# Mutating a minibinder against a Legionella DUF4332 protein

The target was a DUF4332 domain-containing protein from Legionella, possibly a single domain of it.

Target sequence: MYKLSQLESIGVKFRELLQKAGIEDQEQLLAACSQRSGRQALAKETGINPKLILKWTQQADLARINGIGEEYAELLEFSGVDSVQTLAQFTPEKLFQTMLQVNEQANLVRAMPSMTKIESWIEQAQTLPSMLE

Starting minibinder, 92 residues: MEEFLKELKESKGSVAKILYKYFRKILEKDEIEKGYEVISAVFEINPLFAKFAKKIYIDLLEERIDTYPDKKKAVEDAKRWIKRFEEELKKQ

Backbone model:
Amino acid sequence: MYKLSQLESIGVKFRELLQKAGIEDQEQLLAACSQRSGRQALAKETGINPKLILKWTQQADLARINGIGEEYAELLEFSGVDSVQTLAQFTPEKLFQTMLQVNEQANLVRAMPSMTKIESWIEQAQTLPSMLE
Amino acid sequence: MEEFLKELKESKGSVAKILYKYFRKILEKDEIEKGYEVISAVFEINPLFAKFAKKIYIDLLEERIDTYPDKKKAVEDAKRWIKRFEEELKKQ
Repeated sequence: MYKLSQLESIGVKFRELLQKAGIEDQEQLLAACSQRSGRQALAKETGINPKLILKWTQQADLARINGIGEEYAELLEFSGVDSVQTLAQFTPEKLFQTMLQVNEQANLVRAMPSMTKIESWIEQAQTLPSMLE
Repeated sequence: MEEFLKELKESKGSVAKILYKYFRKILEKDEIEKGYEVISAVFEINPLFAKFAKKIYIDLLEERIDTYPDKKKAVEDAKRWIKRFEEELKKQ
């Protein structure tokens, strides 16, 4: 799952600019933009504000977590999980309760993820290098 | 608008996708003020959806400011709505 078009927050115009700069998927975006200097360099080359590039890079970083998928990504976003770093700071119980409260009000998913899935997501987040500055 | 509201009422997930799609449509037409009307209509369907709609619209308005920083009126309008929706979210 690595195409830029899979990030709803990136518009078509910006995808074209990124492609001209040699960034065609989420892995390339993360590799180029994990550090502030890389984001500033890309911003200079493309004319895109580095604040937007950071937001997109954080989303690409989260996509490295296996097992979330589209089903739970929306619930996580509305539960306040906007980065790998934030995900890594949750305990499994706290994340489950936060997601449950959101889903009880918004009905975003039909079934809550298992504790095993939540533990896996957090473990992955804790083992991934924190590259974003 | 009526088709958007019907789609939102009938959604079984994908609330964010529906909201992003519609808000992008109105912003492509420079109808920034219509976002307030849309959020009010969404509130009538589900107040929590309106909370999400405000968060999404703020993100899109910030994207718009970053995309067109030289359009002074559009930037001022977007900043005004961001401030209003941020204040409304604090009250919830």

The site spanned target helices and loops, with acidic E8, E70 and E74, basic K55, and aromatic F14 and F78. The binder met it mainly through helices 2 and 4. Every structure and outcome here was computed, and none was tested experimentally. Residues below are the binder's unless labelled as the target's.

Variant 1. Y20R+F49W changed Y20 in helix 2, which had no steady contact, and F49 in helix 4, which rested on target A106. Binding-wise, the variant was predicted to be impaired. It could not be placed reliably on the target, leaving the cause unclear.

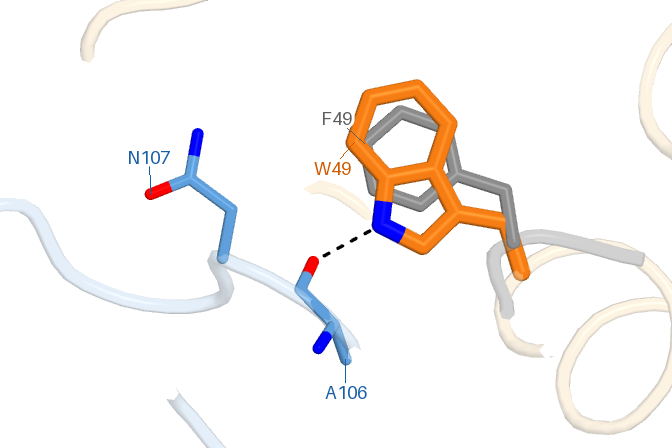
F49W near target A106 and N107, with the old side chain gray, the new one orange and target residues blue. Only one of the repeated predictions is pictured each time, with dashes for its possible hydrogen bonds; the discussion ignores those that don't recur across predictions.

Variant 2. G13A+E63D altered a loop glycine that grazed target E74 and L108, and a helix 4 glutamate lying against target F14. Under this pair, predicted binding was worse. The pose was uncertain; reduced loop flexibility or aspartate's shorter reach may have mattered.

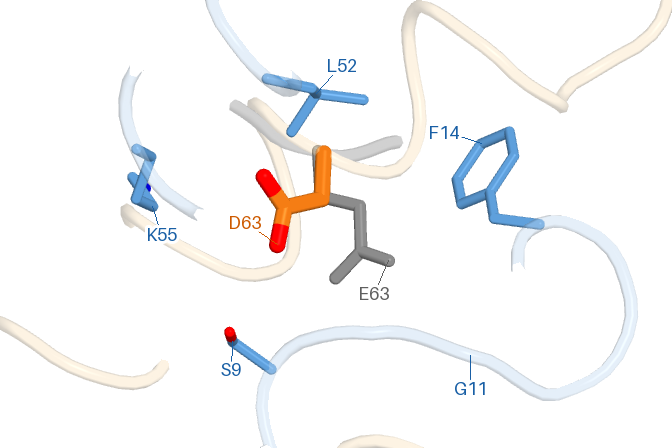
E63D overlaid on the earlier pose, near target G11, F14 and K55.

Variant 3. K9R+I39A+L48K changed two residues without steady contacts, in helices 1 and 3, plus L48 in helix 4, which brushed target V102, Q105 and A106. When these were introduced, modelled binding was looser. No dependable pose emerged, though lysine may have suited that partly nonpolar patch poorly.

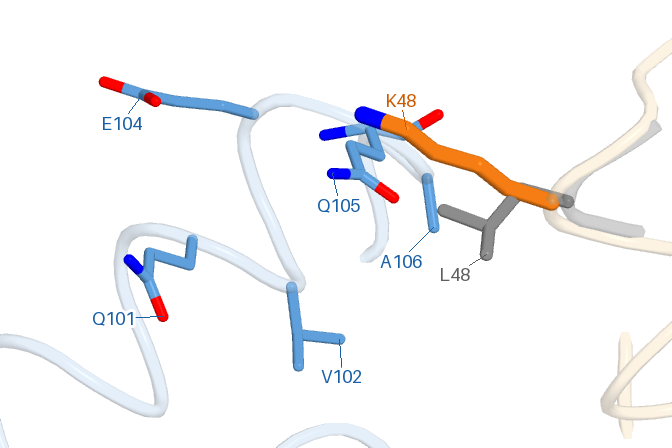
L48K overlaid on the earlier pose, near target V102, Q105 and A106.

Variant 4. S14A+F49L+E63D replaced a loop serine whose backbone hydrogen-bonded to target E74, and the residues resting on target A106 and F14. Engineered into the starting design, the mutations loosened predicted binding. Placement was unreliable. E63D had now featured in two setbacks, though never alone.

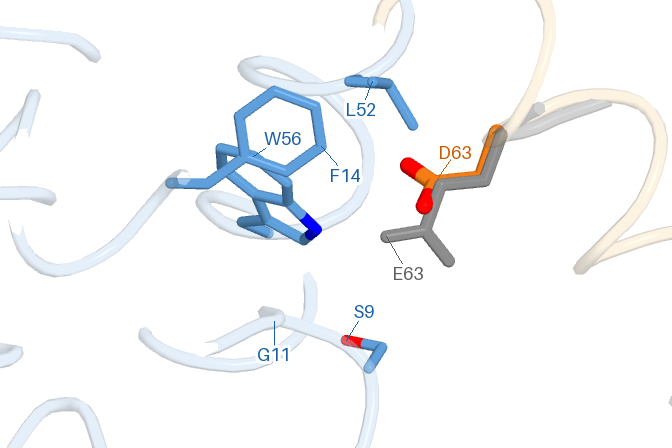
E63D overlaid on the earlier pose, near target G11, F14 and W56.

Variant 5. R24K+L48K+F52I changed R24 in helix 2, which hydrogen-bonded to the backbone of target E8, the lightly engaged L48, and F52 in helix 4, which leaned on target F78. The set was expected to weaken binding. With no clear pose, loss of arginine's bonding geometry or of aromatic packing remained conjecture.

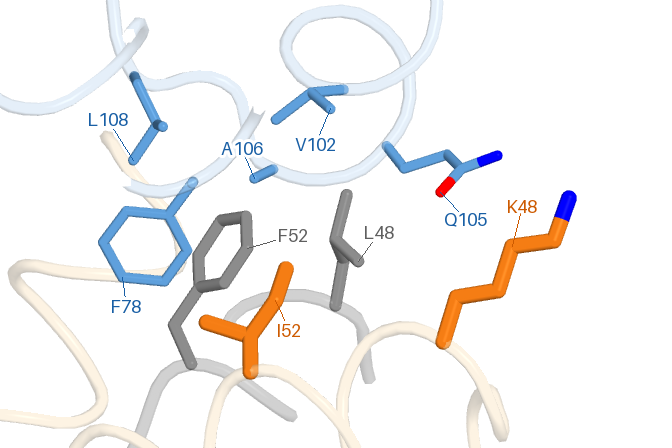
F52I+L48K near target F78, V102, Q105 and A106.

Variant 6. Y20H+L48Q+D59V altered the unengaged Y20, the lightly engaged L48, and D59 in helix 4, which formed a salt bridge with target K55. In computed binding, this variant was impaired. Its position was unresolved, but valine cannot form that bridge, which may have contributed.

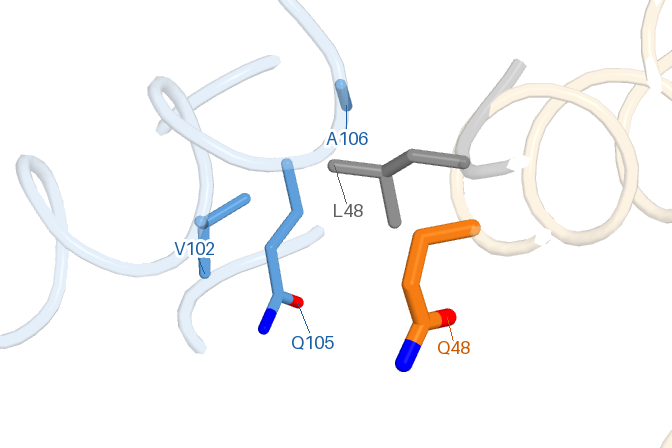
L48Q near target V102, Q105 and A106.

Variant 7. S14G+Y22K+D66L changed the serine bonded to target E74, a helix 2 tyrosine without steady contacts, and D66 in helix 4, which hydrogen-bonded to target N49. Under these mutations, predicted binding was better, and all three were carried forward. G14 kept the backbone bond, L66 settled against target F14, G47 and I48, and D59 gained contact with target L52. Leucine covering a hydrophobic patch seemed the likeliest reason, although it was not tested alone.

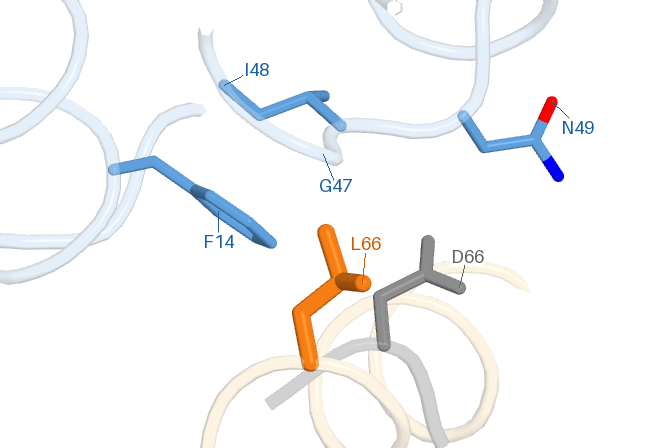
D66L with the two binders superimposed, near target F14, G47, I48 and N49.

Variant 8. Y20R+L48F+F49W was made in the new best design, where Y20 touched target E8 and S9, L48 touched target F78, and F49 touched target F78 and A106. Introducing it gave far looser modelled binding. No reliable pose remained; two enlarged neighbours may have crowded target F78.

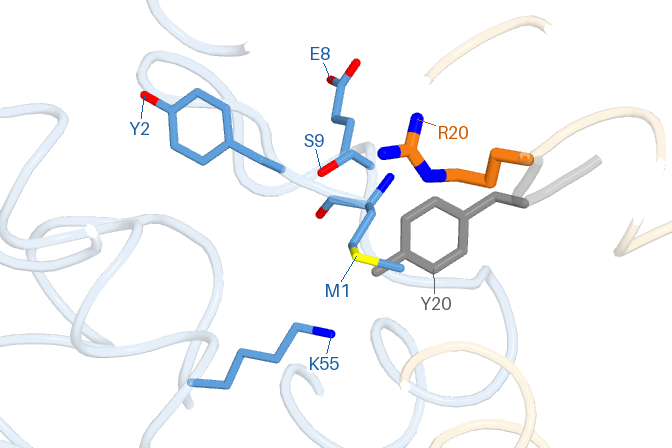
Y20R near target Y2, E8, S9 and K55.

Variant 9. V15H+A16H+F49Y changed two helix 2 residues whose backbones bonded to target E74. V15 also touched target F78 and L108, and F49 touched target F78 and A106. Built into the best design so far, the mutations loosened predicted binding. The pose was doubtful, but polar groups may have been unwelcome in this hydrophobic cluster.

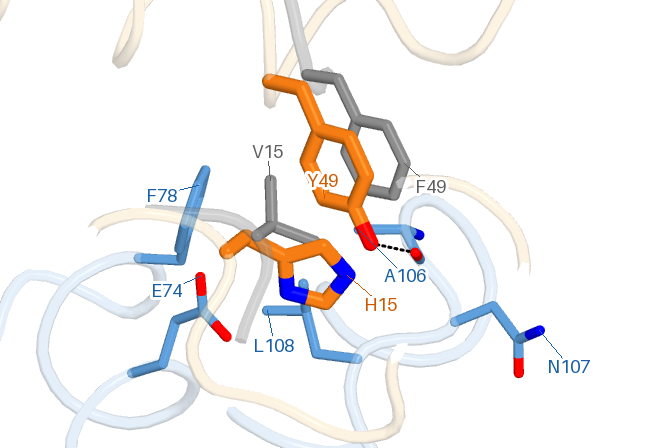
V15H+F49Y near target E74, F78, A106 and L108.

Variant 10. K12Q+R24P+L66F replaced a loop lysine grazing target N107 and L108, the arginine bonded to target E8, and the leucine on target F14, G47 and I48. It was expected to weaken binding. No trustworthy pose was found. Proline could have both removed the hydrogen bond and distorted helix 2.

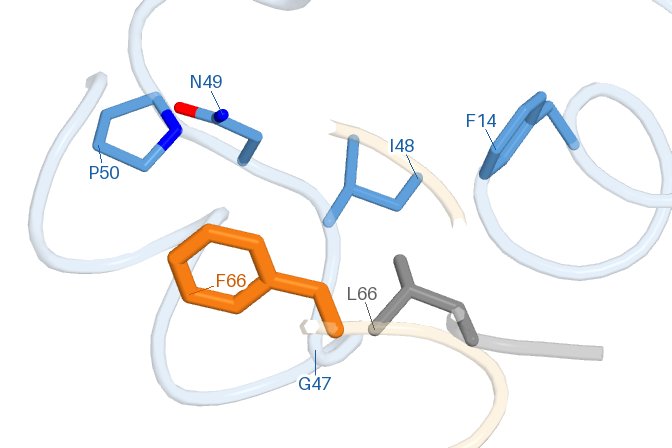
L66F near target F14, G47, I48 and N49.

Variant 11. A16R+F43Y+K71D changed A16, which held target E74 only through its backbone, and two residues without steady contacts, in helix 3 and a loop. Binding-wise, the variant was predicted to be greatly improved, and all three mutations were kept. R16 retained the backbone bond, lay along target E74, E77 and F78, and formed a salt bridge with target E77. E63 gained contact with target G11 and hydrogen bonds to the backbone of target V12 and K13, while T67 eased off target K13. Arginine probably contributed most, pairing a long nonpolar stem with a charge suited to this acidic helix, but its effect was not isolated.

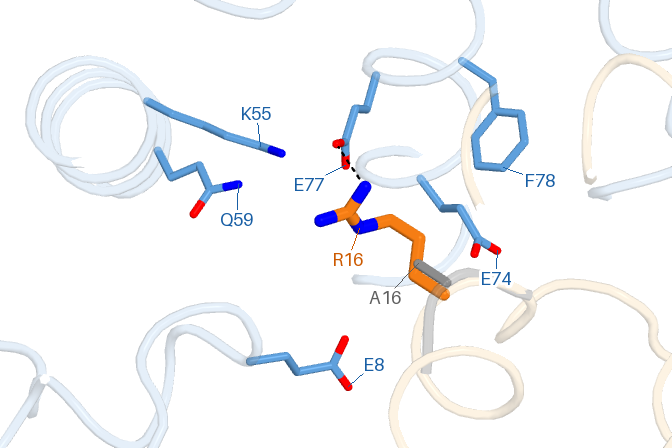
A16R near target E74, E77 and F78.

Variant 12. L48F+E62R+E63R changed three helix 4 residues. L48 touched target F78 and Q105, E62 bonded to target N49 and touched target L52, and E63 bonded to the backbone of target V12, K13 and F14. Under these mutations, computed binding was far worse. The pose was unresolved. Arginine cannot replace a carboxylate in accepting hydrogen bonds from backbone amides, a plausible cause.

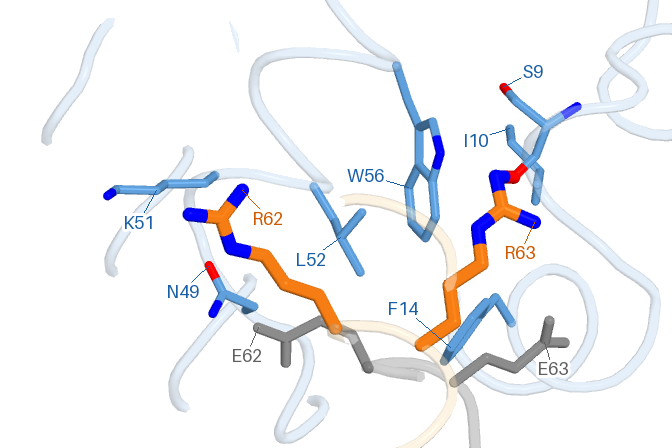
E63R+E62R near target S9, F14, N49 and L52.

Variant 13. K12H+N46I+T67W altered K12, now hydrogen-bonded to target N107, loop residue N46, bonded to the backbone of target Q105, and T67 in helix 4, which skimmed target K13. With these introduced, predicted binding was looser. H12 kept its bond and reached target R110, and W67 rested on target K13. However, I46 only grazed target Q105, L48 lost that residue, and R16 lost its packing against target E77 and F78. These losses, including the N46 hydrogen bond, apparently outweighed the gains.

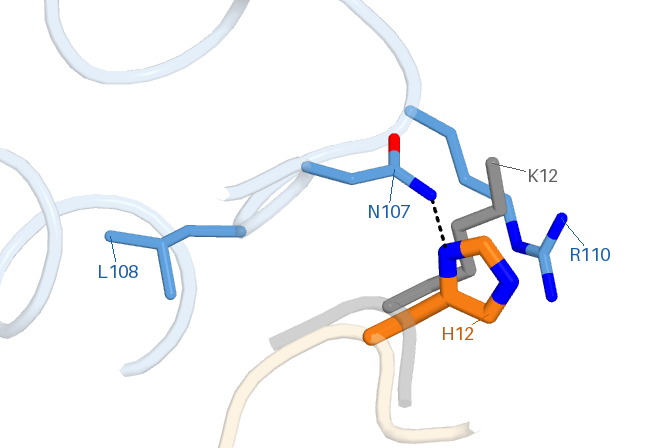
K12H near target N107, L108 and R110.

Variant 14. F49M+L66Y+T67I changed F49, on target F78 and A106; L66, on target F14, L17, G47 and I48; and T67, beside target K13. Engineered into the best design so far, it loosened modelled binding sharply. Y66 added bonds to the backbone of target G47 and N49, and I67 touched target K13. Yet M49 and V15 no longer packed against target F78, and G14 and V15 lost their bonds to target E74. The new contacts seemingly could not offset disruption of that anchor.

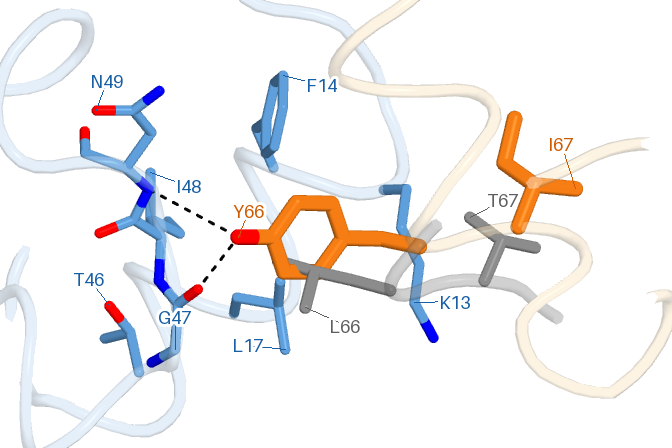
L66Y+T67I near target K13, F14, L17, G47 and N49.

Variant 15. Y20R+R64Y changed Y20, against target E8 and S9, and R64 in helix 4, which had no steady contact. The pair was expected to improve binding and was carried forward. R20 kept both contacts and added a salt bridge to target E8, while Y64 stayed unengaged. R16 gained a salt bridge to target E74 but lost packing against target E77. Charge pairing was the likely benefit. This cast suspicion on F49W in variants 1 and 8, although those had different backgrounds.

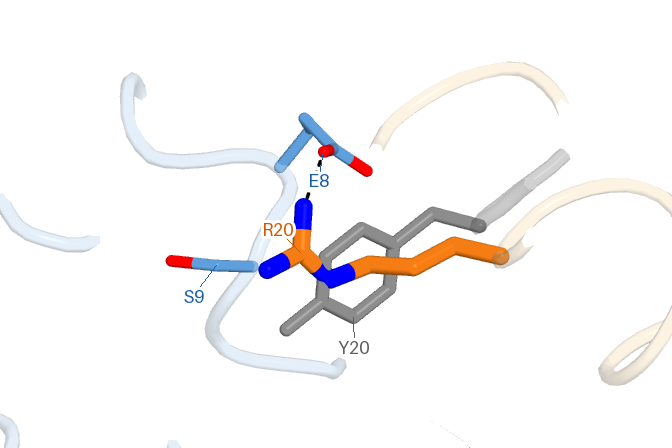
Y20R near target E8 and S9.

Variant 16. G13M+N46L+L66M replaced G13, bonded backbone to backbone with target L108, N46, bonded to target Q105, and L66 on its hydrophobic patch. Under this set, predicted binding was far worse. M13 touched target E71 and L46 touched target Q105 and A106, but both hydrogen bonds vanished. M66 retained only target F14 and G47, and R16 lost its salt bridge to target E74 and its packing on target E74 and F78. A displaced loop and poorer packing may both have contributed.

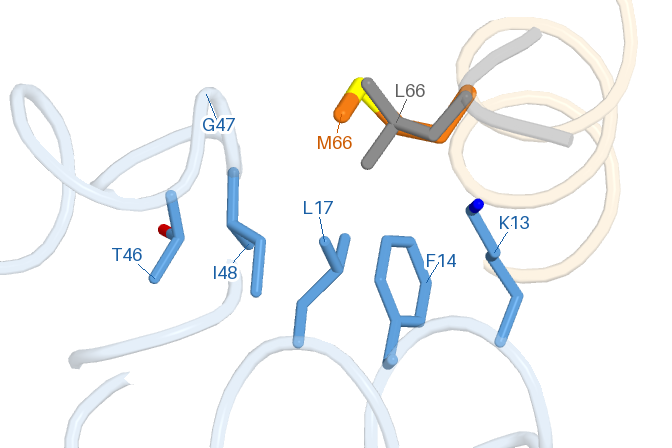
L66M near target F14, L17, G47 and I48.

The best design overall was variant 15, carrying S14G+A16R+Y20R+Y22K+F43Y+R64Y+D66L+K71D. It was predicted to bind far better than the start, with a confidently modelled interface.

Final sequence: MEEFLKELKESKGGVRKILRKKFRKILEKDEIEKGYEVISAVYEINPLFAKFAKKIYIDLLEEYILTYPDDKKAVEDAKRWIKRFEEELKKQ

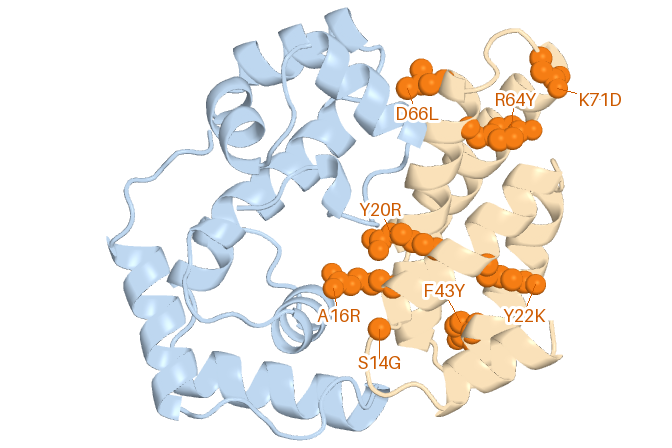
The final complex, with the target pale blue, the binder pale orange and side chains differing from the start as orange spheres.

For this target, the predictions favored arginines at binder positions 16, 20 and 24, the first facing target E74 and E77 and the others target E8. They favored glycines at 13 and 14, with the backbone of 13 to 16 bonding to target L108 and E74. Hydrophobic V15, L48, F49 and F52 surrounded target F78, while leucine at 66 fitted the patch around target F14. The preferred polar anchors were N46 for the backbone of target Q105, D59 for target K55, E62 for target N49, and E63 for the backbone of target V12 to F14.

The predictions disfavored variants that replaced F49, made 48 polar or bulkier, shortened E63 or reversed its charge, swapped R24 or N46, enlarged G13, or traded L66 for methionine or an aromatic residue. Because the mutations always came in groups, each single-position preference remained an inference.